The starting design is a helical minibinder of 91 residues, modelled with its first two helices lying against a bacterial NADH dehydrogenase. The target sequence may represent just one domain of that enzyme.

Target: MLQNDEVKKVDAVLDDAEGQRGMLIAVLQRVQEKVGYLPEDAMQMIADRLHLSLNNVYGVASFYKHFHFKPRGKNVVKVCMGTACHVRGAKAVLTEMEHKLGIKEGETTKDLSVTLETVGCVGCCALAPVATVNDQDLYGELTPKMVDDIIAMARSEHGTHV

Starting design: SRAWRAVNQIEVMFVEEMKGMSEEERRPMMQILEQVLDEALRKGMSPRQIIREDIRRLEREAERLRGARSPELRRARRAILRLIRRLRRLL

This is the structural model for those sequences.
């Protein structure tokens, strides 16, 4: 569900949607850039403006892998599940993260602080098991006991790190 | 605006024809859709140019699949031919 400032962002995208910028894919991309995902009320606004049904808009958007229909966390933790990481215990690390965050892989915490995902090989086999935060910070040689530190860092980067 | 409404139906038509296909079966149509839309955004193509380019690439793909023996490829070719007919109505 959109907040008032997010409704204004969607309206601005739609007001600027002329020519190629008014094509459905372009509008969907720009709305997701401004809001972070595609909530149903945003897709309804797009549908109304472009003279499509909500089902048309959702059907098209769901065929593209990069569109997200649920809120994403401010920080994204990705656990590498490539072959080297899997052999060295990435599953135990992932399981501990799921337990500590109270979510499953592919989900986001209720407070929207963290999204937990998995990825294939990241090219750092010597450091396996590996996780990243926001595709920037890399943490290697992971054990389940290190999970608390990673989660604490991922949560603090959004709210209170001054 | 009326011409741009027709363009907005293109993606809907592709999705309708791909319904029920595996990712492998729909890959050629998805590639065409994505490539033409990306080109249109970069080059500033008119609505008619977008529709014609989709048709042209779909015709090439349908010809490539002529004589295909697997049930999956034959189904994909039939969907492509239906899509071409639908897109021509937008011109």
């Amino acid at each position: 569900m959109l907040q008032n400032d997010e409704v204004k962002k969607v309206d601005a995208v739609l007001d600027d949607a002329e020519g190629q910028r008014g094509m459905l894919i372009a509008v969907l991309q720009r709305v997701q850039e401004k809001v972070g995902y595609l909530p149903e009320d945003a897709m309804q606004m797009i549908a109304d403006r472009l003279h499509l049904s909500l089902n048309n808009v959702y059907g098209v958007a769901s065929f593209y892998k990069h569109f997200h229909f649920k809120p994403r966390g401010k920080n994204v933790v990705k656990v590498c599940m490539g072959t080297a990481c899997h052999v060295r215990g990435a599953k135990a690390v992932l399981t501990e993260m799921e337990h500590k965050l109270g979510i499953k892989e592919g989900e986001t915490t209720k407070d929207l602080s963290v999204t937990l995902e998995t990825v294939g090989c990241v090219g750092c086999c010597a450091l396996a098991p590996v996780a990243t935060v926001n595709d920037q910070d890399l943490y290697g040689e992971l054990t389940p006991k290190m999970v608390d530190d990673i989660i604490a860092m991922a949560r603090s980067e959004h709210g209170t790190h001054v | 605006s009326r011409a741009w409404r027709a363009v907005n139906q293109i993606e809907v038509m592709f999705v309708e024809e791909m319904k029920g296909m595996s990712e492998e079966e729909r890959r050629p149509m998805m590639q065409i859709l994505e490539q033409v839309l990306d080109e249109a955004l970069r080059k500033g193509m008119s609505p008619r140019q977008i529709i014609r380019e989709d048709i042209r690439r779909l015709e090439r793909e349908a010809e490539r699949l002529r004589g295909a023996r697997s049930p999956e490829l034959r189904r994909a070719r039939r969907a492509i031919l239906r899509l071409i007919r639908r897109l021509r109505r937008l011109l």

All structures and outcomes here are computed, not measured, with each design judged at its predicted interface.

At one end of the site, binder Trp4, Val7 and Leu37 gather around target Met23, while binder Asn8 hydrogen-bonds to the target backbone. In the middle, binder Glu11, Val12 and Val15 face the target helix carrying Asn56, Gly59 and Val60. At the other end, binder Met18, Arg26 and Met30 meet target Phe63. Each step makes one replacement in the current lead, the best binder so far, and is compared with it.

Should Glu11Asp be considered a gain-of-binding variant?

Prediction: Yes, it gains binding in the model. Glu11, in the binder's first helix, touches target Ile25 and Val60 and hydrogen-bonds to the Ile25 backbone. Aspartate, one carbon shorter, keeps only the Val60 contact, while binder Ile50 takes over from Leu41 against target Met23. The shorter acid may fit well enough to outweigh the lost bond. Asp11 is carried forward.

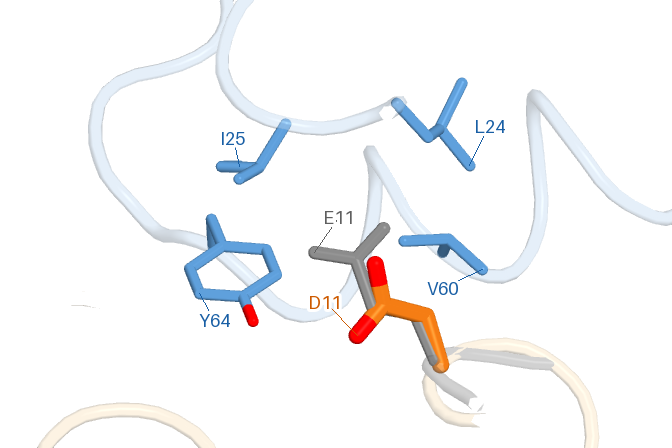
Glu11Asp, with the old side chain in gray, the new one in orange, and target Leu24, Ile25, Val60 and Tyr64 in blue. The close-ups each come from a single predicted structure, whose polar contacts are dashed; some don't hold up in repeat predictions, and the text doesn't count them.

What would you expect if Met18Val were applied to the binder?

Prediction: Expect weaker binding. Both side chains reach target Phe63 from the first helix, but with valine, binder Trp4 trades target Gly19 and Met23 for Arg21. Long, flexible methionine probably follows the aromatic ring better than a short, branched residue can. Met18 stays.

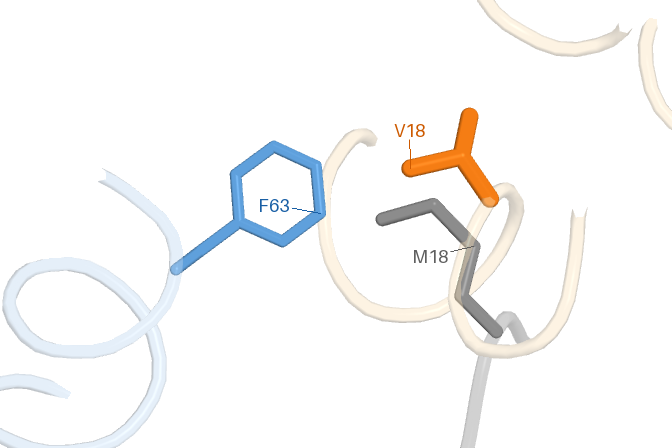
Met18Val beside target Phe63.

Does the Val15Ile variant lose affinity for the target?

Prediction: Yes, predicted affinity falls sharply. Isoleucine keeps valine's contacts with target Val60 and Phe63 but loses Gly59, and the backbone hydrogen bonds from binder Ala40 and Met45 to target Gln20 disappear. The extra carbon may crowd a tight spot and disturb the fit farther away. The replacement is dropped.

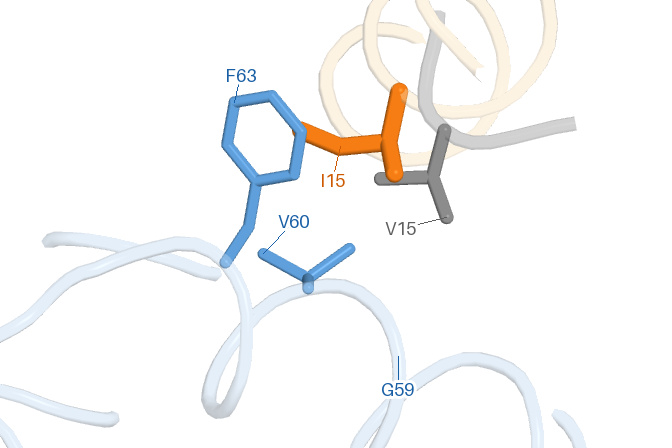
Val15Ile with target Gly59, Val60 and Phe63.

Can Trp4Thr be regarded as beneficial for engaging the target?

Prediction: No, it is computed to be detrimental. Near the start of the first helix, tryptophan spreads over target Gly19, Gln20 and Met23, whereas threonine finds no lasting contact. Binder Asn8 also swaps its hydrogen bonds to the backbone of target Gly22 and Leu24 for one to Leu50. A small side chain apparently cannot stand in for the broad ring, so Trp4 remains.

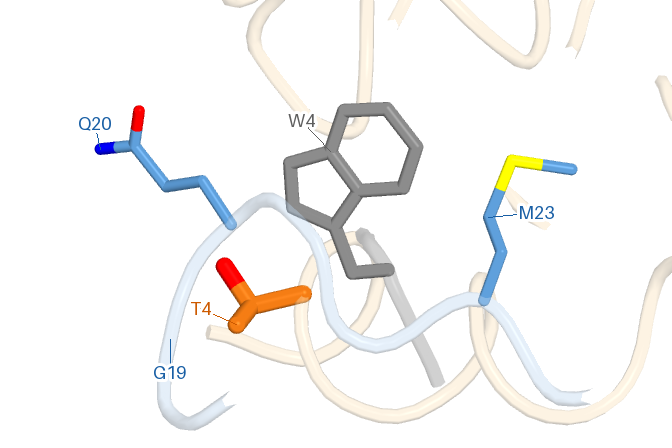
Trp4Thr with target Gly19, Gln20 and Met23.

Would Asp54Asn leave the design binding any differently from the current lead?

Prediction: Yes, it is expected to bind more strongly. This position is in the binder's third helix, and neither residue makes steady contact with the target. The variant gains a salt bridge between binder Glu23 and target Lys65. Removing a negative charge could act indirectly, but local contacts do not explain the gain. Asn54 joins the current lead.

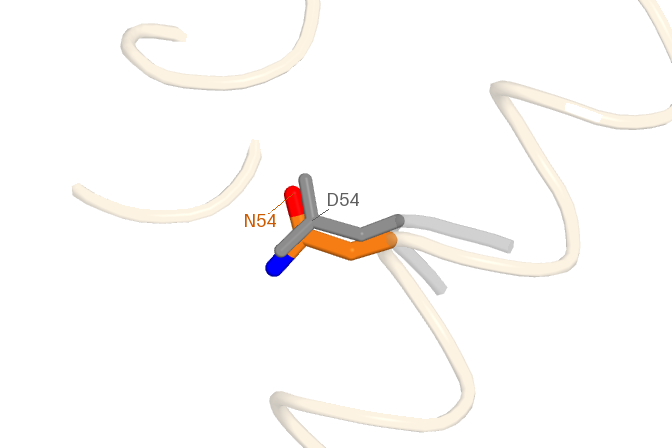
Asp54Asn, with no target residue near enough to be drawn.

What is the expected affinity change for Leu37Ala?

Prediction: None to speak of. Leucine, in the second helix, rests against target Met23 and Ile25, and alanine reaches only Met23. Contacts also shuffle around binder Trp4 and Asn8. Either the Ile25 contact is worth little or those shifts make up for it. Leu37 is kept.

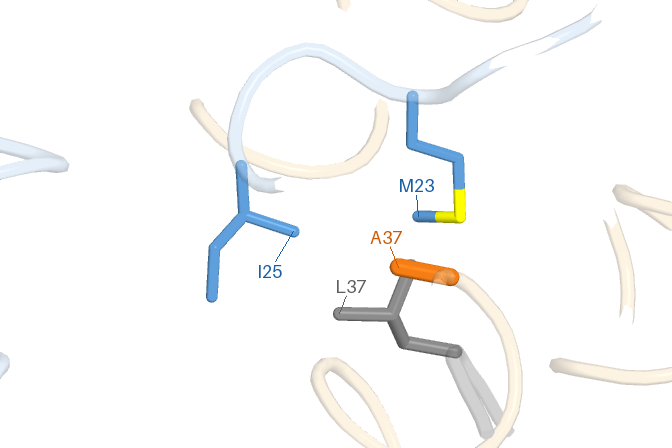
Leu37Ala beside target Met23 and Ile25.

Should Ala40Gly count as a gain-of-binding variant?

Prediction: No, modelled binding is far weaker. Ala40, in the binder's second helix, only grazes target Gln20, and glycine has no stable contact. Farther off, binder Glu23 loses its salt bridge to target Lys65, and binder Glu34 leaves target Tyr64. Glycine tends to loosen helices, which may explain so large a cost for one methyl group. Ala40 stays.

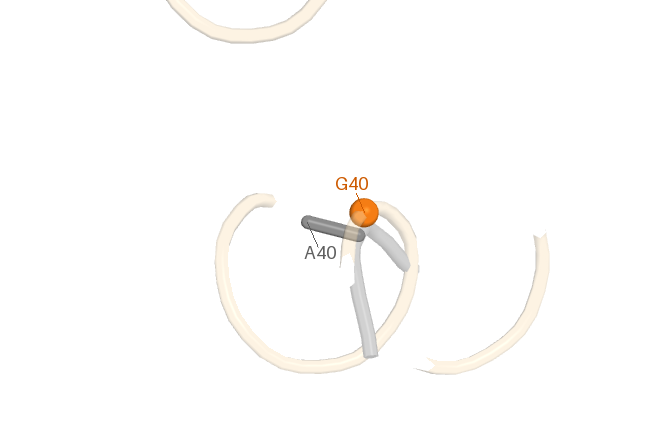
Ala40Gly, with the old binder laid onto the new pose and no target residue close enough to be drawn.

What would you expect from the binder with Val15Ala in place?

Prediction: Expect stronger binding. Alanine still touches target Val60 and Phe63 and gives up Gly59, with no contact changes elsewhere. Isoleucine also loses Gly59, so that cannot account for their opposite outcomes. Size fits both: a smaller side chain probably lets the two helices sit together more comfortably. Ala15 is carried forward.

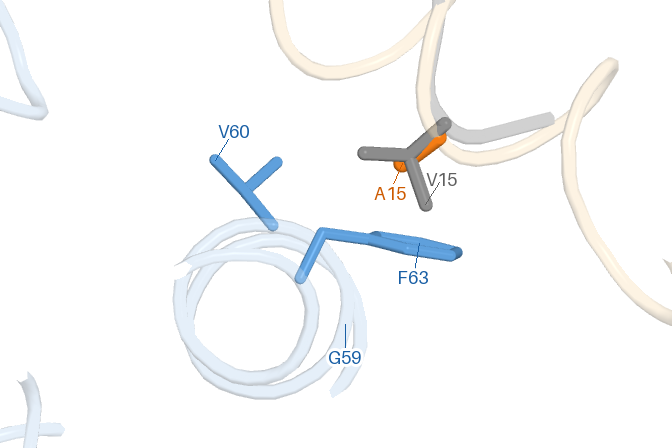
Val15Ala with target Gly59, Val60 and Phe63.

Does Leu37Thr cost the binder affinity?

Prediction: No, computed affinity is preserved. Threonine keeps target Ile25 and lets go of Met23, which binder Ala40 and Leu41 now touch. Binder Met45 loses its backbone hydrogen bond to target Gln20. Neighbours seem able to cover for the smaller, more polar residue, but the current lead is unchanged.

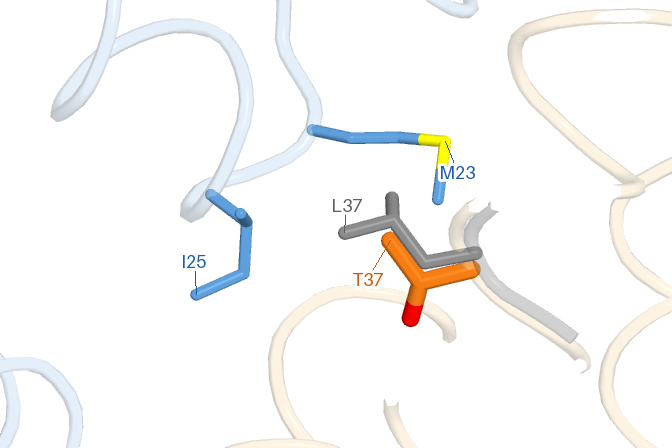
Leu37Thr beside target Met23 and Ile25.

Is Val12Leu beneficial for engagement of the target?

Prediction: No, it is highly detrimental in the model. Both residues lean on target Asn56 from the first helix. With leucine, binder Asn8 and Ile50 lose touch with target Met23, while binder Leu41 gains target Gln20. The longer side chain may nudge the helix out of its seat. Val12 is retained.

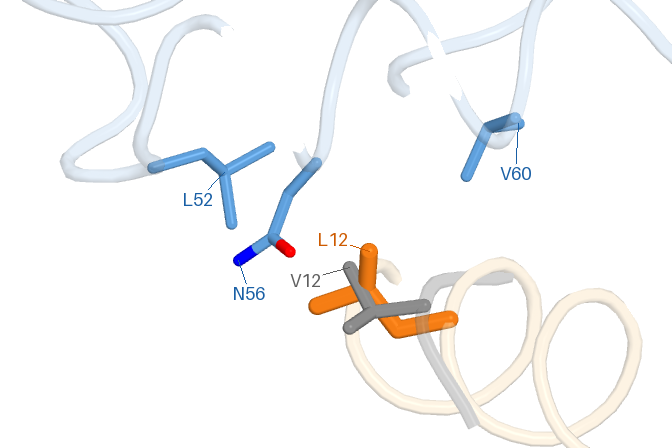
Val12Leu with target Leu52, Asn56 and Val60.

Would the Glu34Ser variant bind any differently from the current lead?

Prediction: No, modelled binding is essentially the same. Glutamate, in the second helix, lies against target Tyr64, while serine makes no consistent contact. Nothing else changes, which suggests that this contact contributes little. The current lead keeps Glu34.

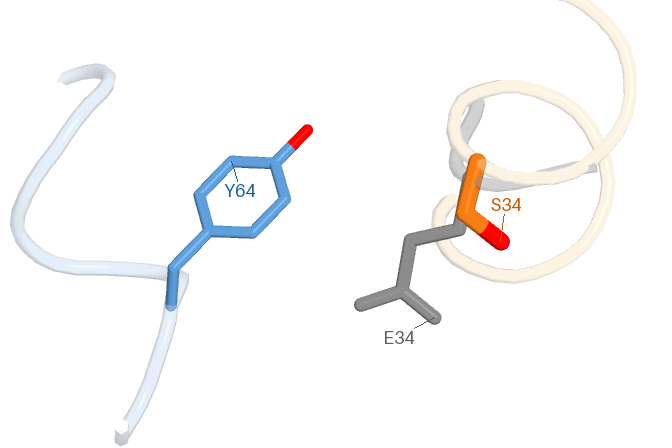
Glu34Ser beside target Tyr64.

What affinity change is expected for Trp4Asn?

Prediction: A large decrease. With asparagine replacing the ring that covers target Gly19, Gln20 and Met23, the binder cannot be placed reliably, so there are no new contacts to interpret. Together with the threonine step, this suggests that the patch needs a broad, largely nonpolar partner. Trp4 stays.

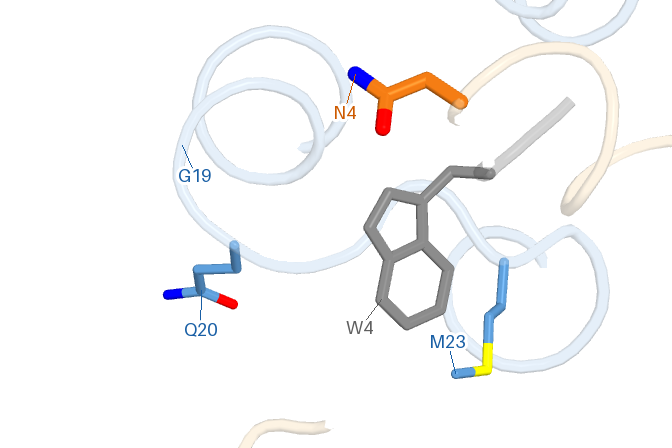
Trp4Asn with target Gly19, Gln20 and Met23.

Should Asp11Glu, which restores the starting residue, be considered a gain-of-binding variant?

Prediction: No, it is predicted to lose binding. Glutamate keeps target Val60, adds Ile25 and forms a hydrogen bond to target Tyr64. Extra contacts need not mean a better fit, and confining a longer charged side chain may cost more than they return. Asp11 holds its place, in agreement with the first step.

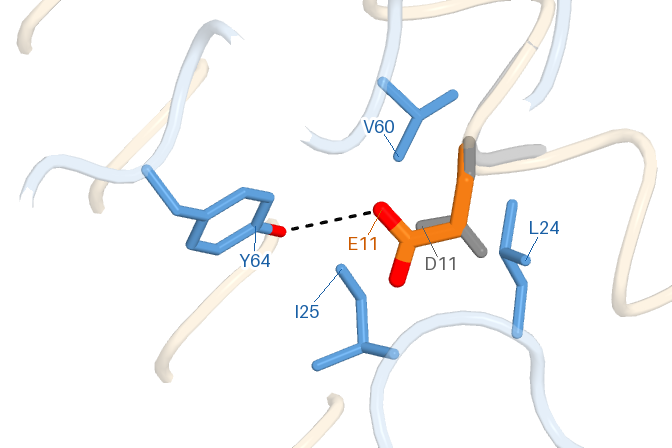
Asp11Glu with target Leu24, Ile25, Val60 and Tyr64.

What would you expect if Asp11Leu were tried against the target?

Prediction: Expect weaker binding. Leucine touches target Ile25 as well as Val60, but binder Leu37 comes away from target Met23 and Ile25, and binder Ala40 loses its backbone hydrogen bond to target Gln20. Charged glutamate and nonpolar leucine both trail aspartate, so bulk is a plausible shared problem. The replacement is set aside.

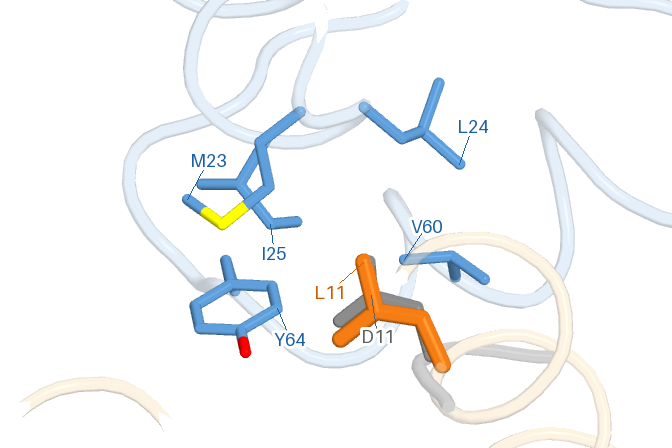
Asp11Leu with target Met23, Leu24, Ile25, Val60 and Tyr64.

Does the Leu37Phe variant lose affinity for the target?

Prediction: No, predicted affinity holds about level. The ring keeps target Met23 and Ile25 and extends to Ala26. Binder Leu41 picks up target Gln20 and Met23 as binder Ile50 leaves the latter. There appears to be room for an aromatic group but no reward for it, and Leu37 remains.

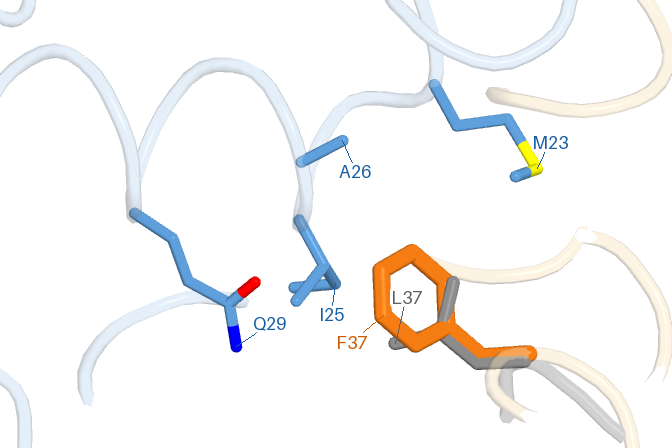
Leu37Phe with target Met23, Ile25, Ala26 and Gln29.

Can Arg26Ile be regarded as helpful for engaging the target?

Prediction: No, it weakens computed binding. Both residues touch target Phe63 from the second helix, so the contacts alone do not explain the loss. Arginine's long chain and flat, positively charged tip can lie favorably along an aromatic ring, which isoleucine may be unable to match. Arg26 is kept.

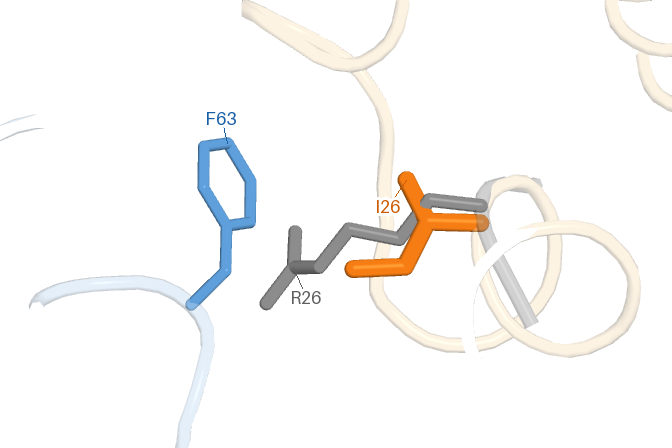
Arg26Ile beside target Phe63.

Would Val12Ala change how the design binds, compared with the current lead?

Prediction: Yes, it is expected to bind far more weakly. Valine sits against target Asn56, whereas the alanine variant has no dependable placement on the target. Since leucine also fares much worse, the position seems to need a side chain close to valine's size and shape. Val12 stays.

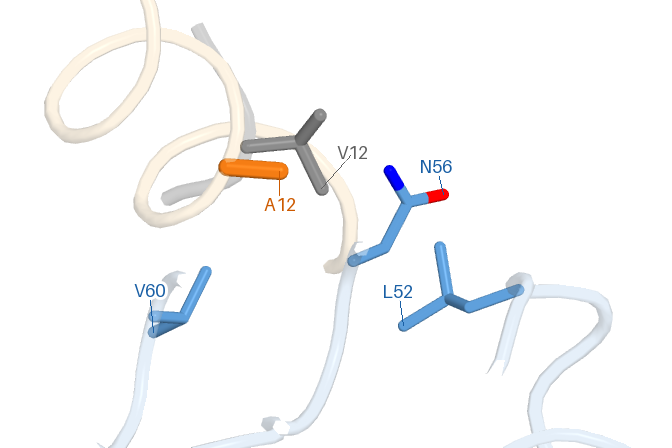
Val12Ala, with the variant laid onto the earlier design's pose, beside target Leu52, Asn56 and Val60.

What is the expected affinity change for Met18Ile?

Prediction: A decrease. Isoleucine still meets target Phe63 and no other contacts change, so they offer no direct explanation. Like valine, it branches next to the backbone, and both may lack the reach and flexibility that let methionine settle against the ring. Met18 is retained.

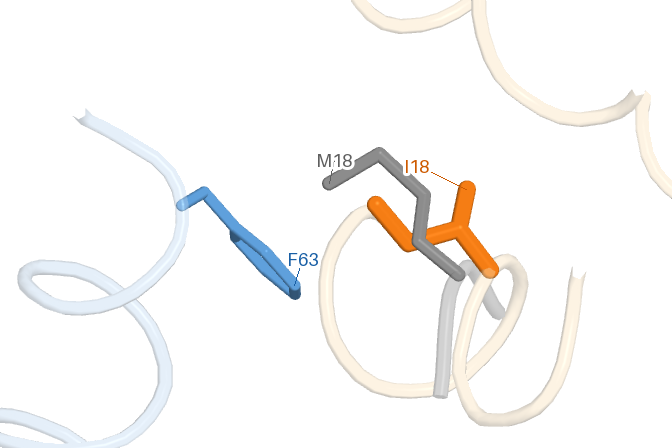
Met18Ile beside target Phe63.

The best design overall combines Glu11Asp, Val15Ala and Asp54Asn. It is predicted to bind far better than the starting design, and its interface is modelled with confidence.

Final design: SRAWRAVNQIDVMFAEEMKGMSEEERRPMMQILEQVLDEALRKGMSPRQIIRENIRRLEREAERLRGARSPELRRARRAILRLIRRLRRLL

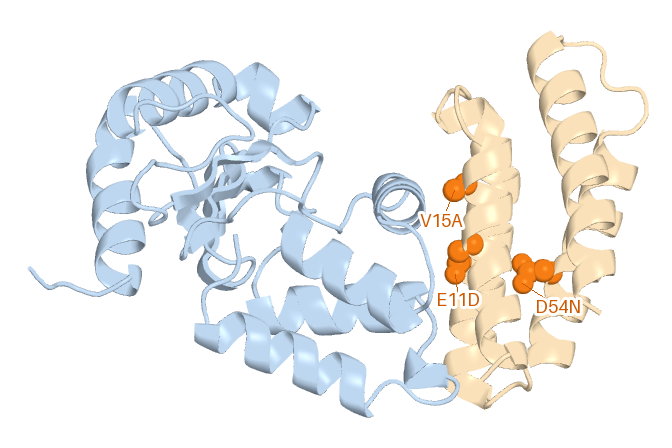
The whole final complex, with the target in pale blue, the binder in pale orange and the side chains that differ from the start as orange spheres.

What does this target want from a binder? The predictions favor broad or long side chains at the two ends of the site. Binder Trp4 covers target Gly19, Gln20 and Met23, and binder Met18 and Arg26 lie against target Phe63. Between them, the first helix does best with a close match in size: a short acid at 11, valine at 12 and a small alanine at 15.

The predictions also prefer alanine to glycine at binder position 40 and, away from the interface, asparagine to aspartate at 54. Binder position 37 accepts small, polar or aromatic residues, and 34 tolerates serine. The final model retains hydrogen bonds from binder Arg5 and Asn8 and a salt bridge from binder Glu23, though no step tests those residues directly.

The binder changes to avoid, according to these models, are small polar residues at 4, extra bulk at 11 or 15, a larger or smaller side chain at 12, branching next to the backbone at 18 or 26, and glycine at 40.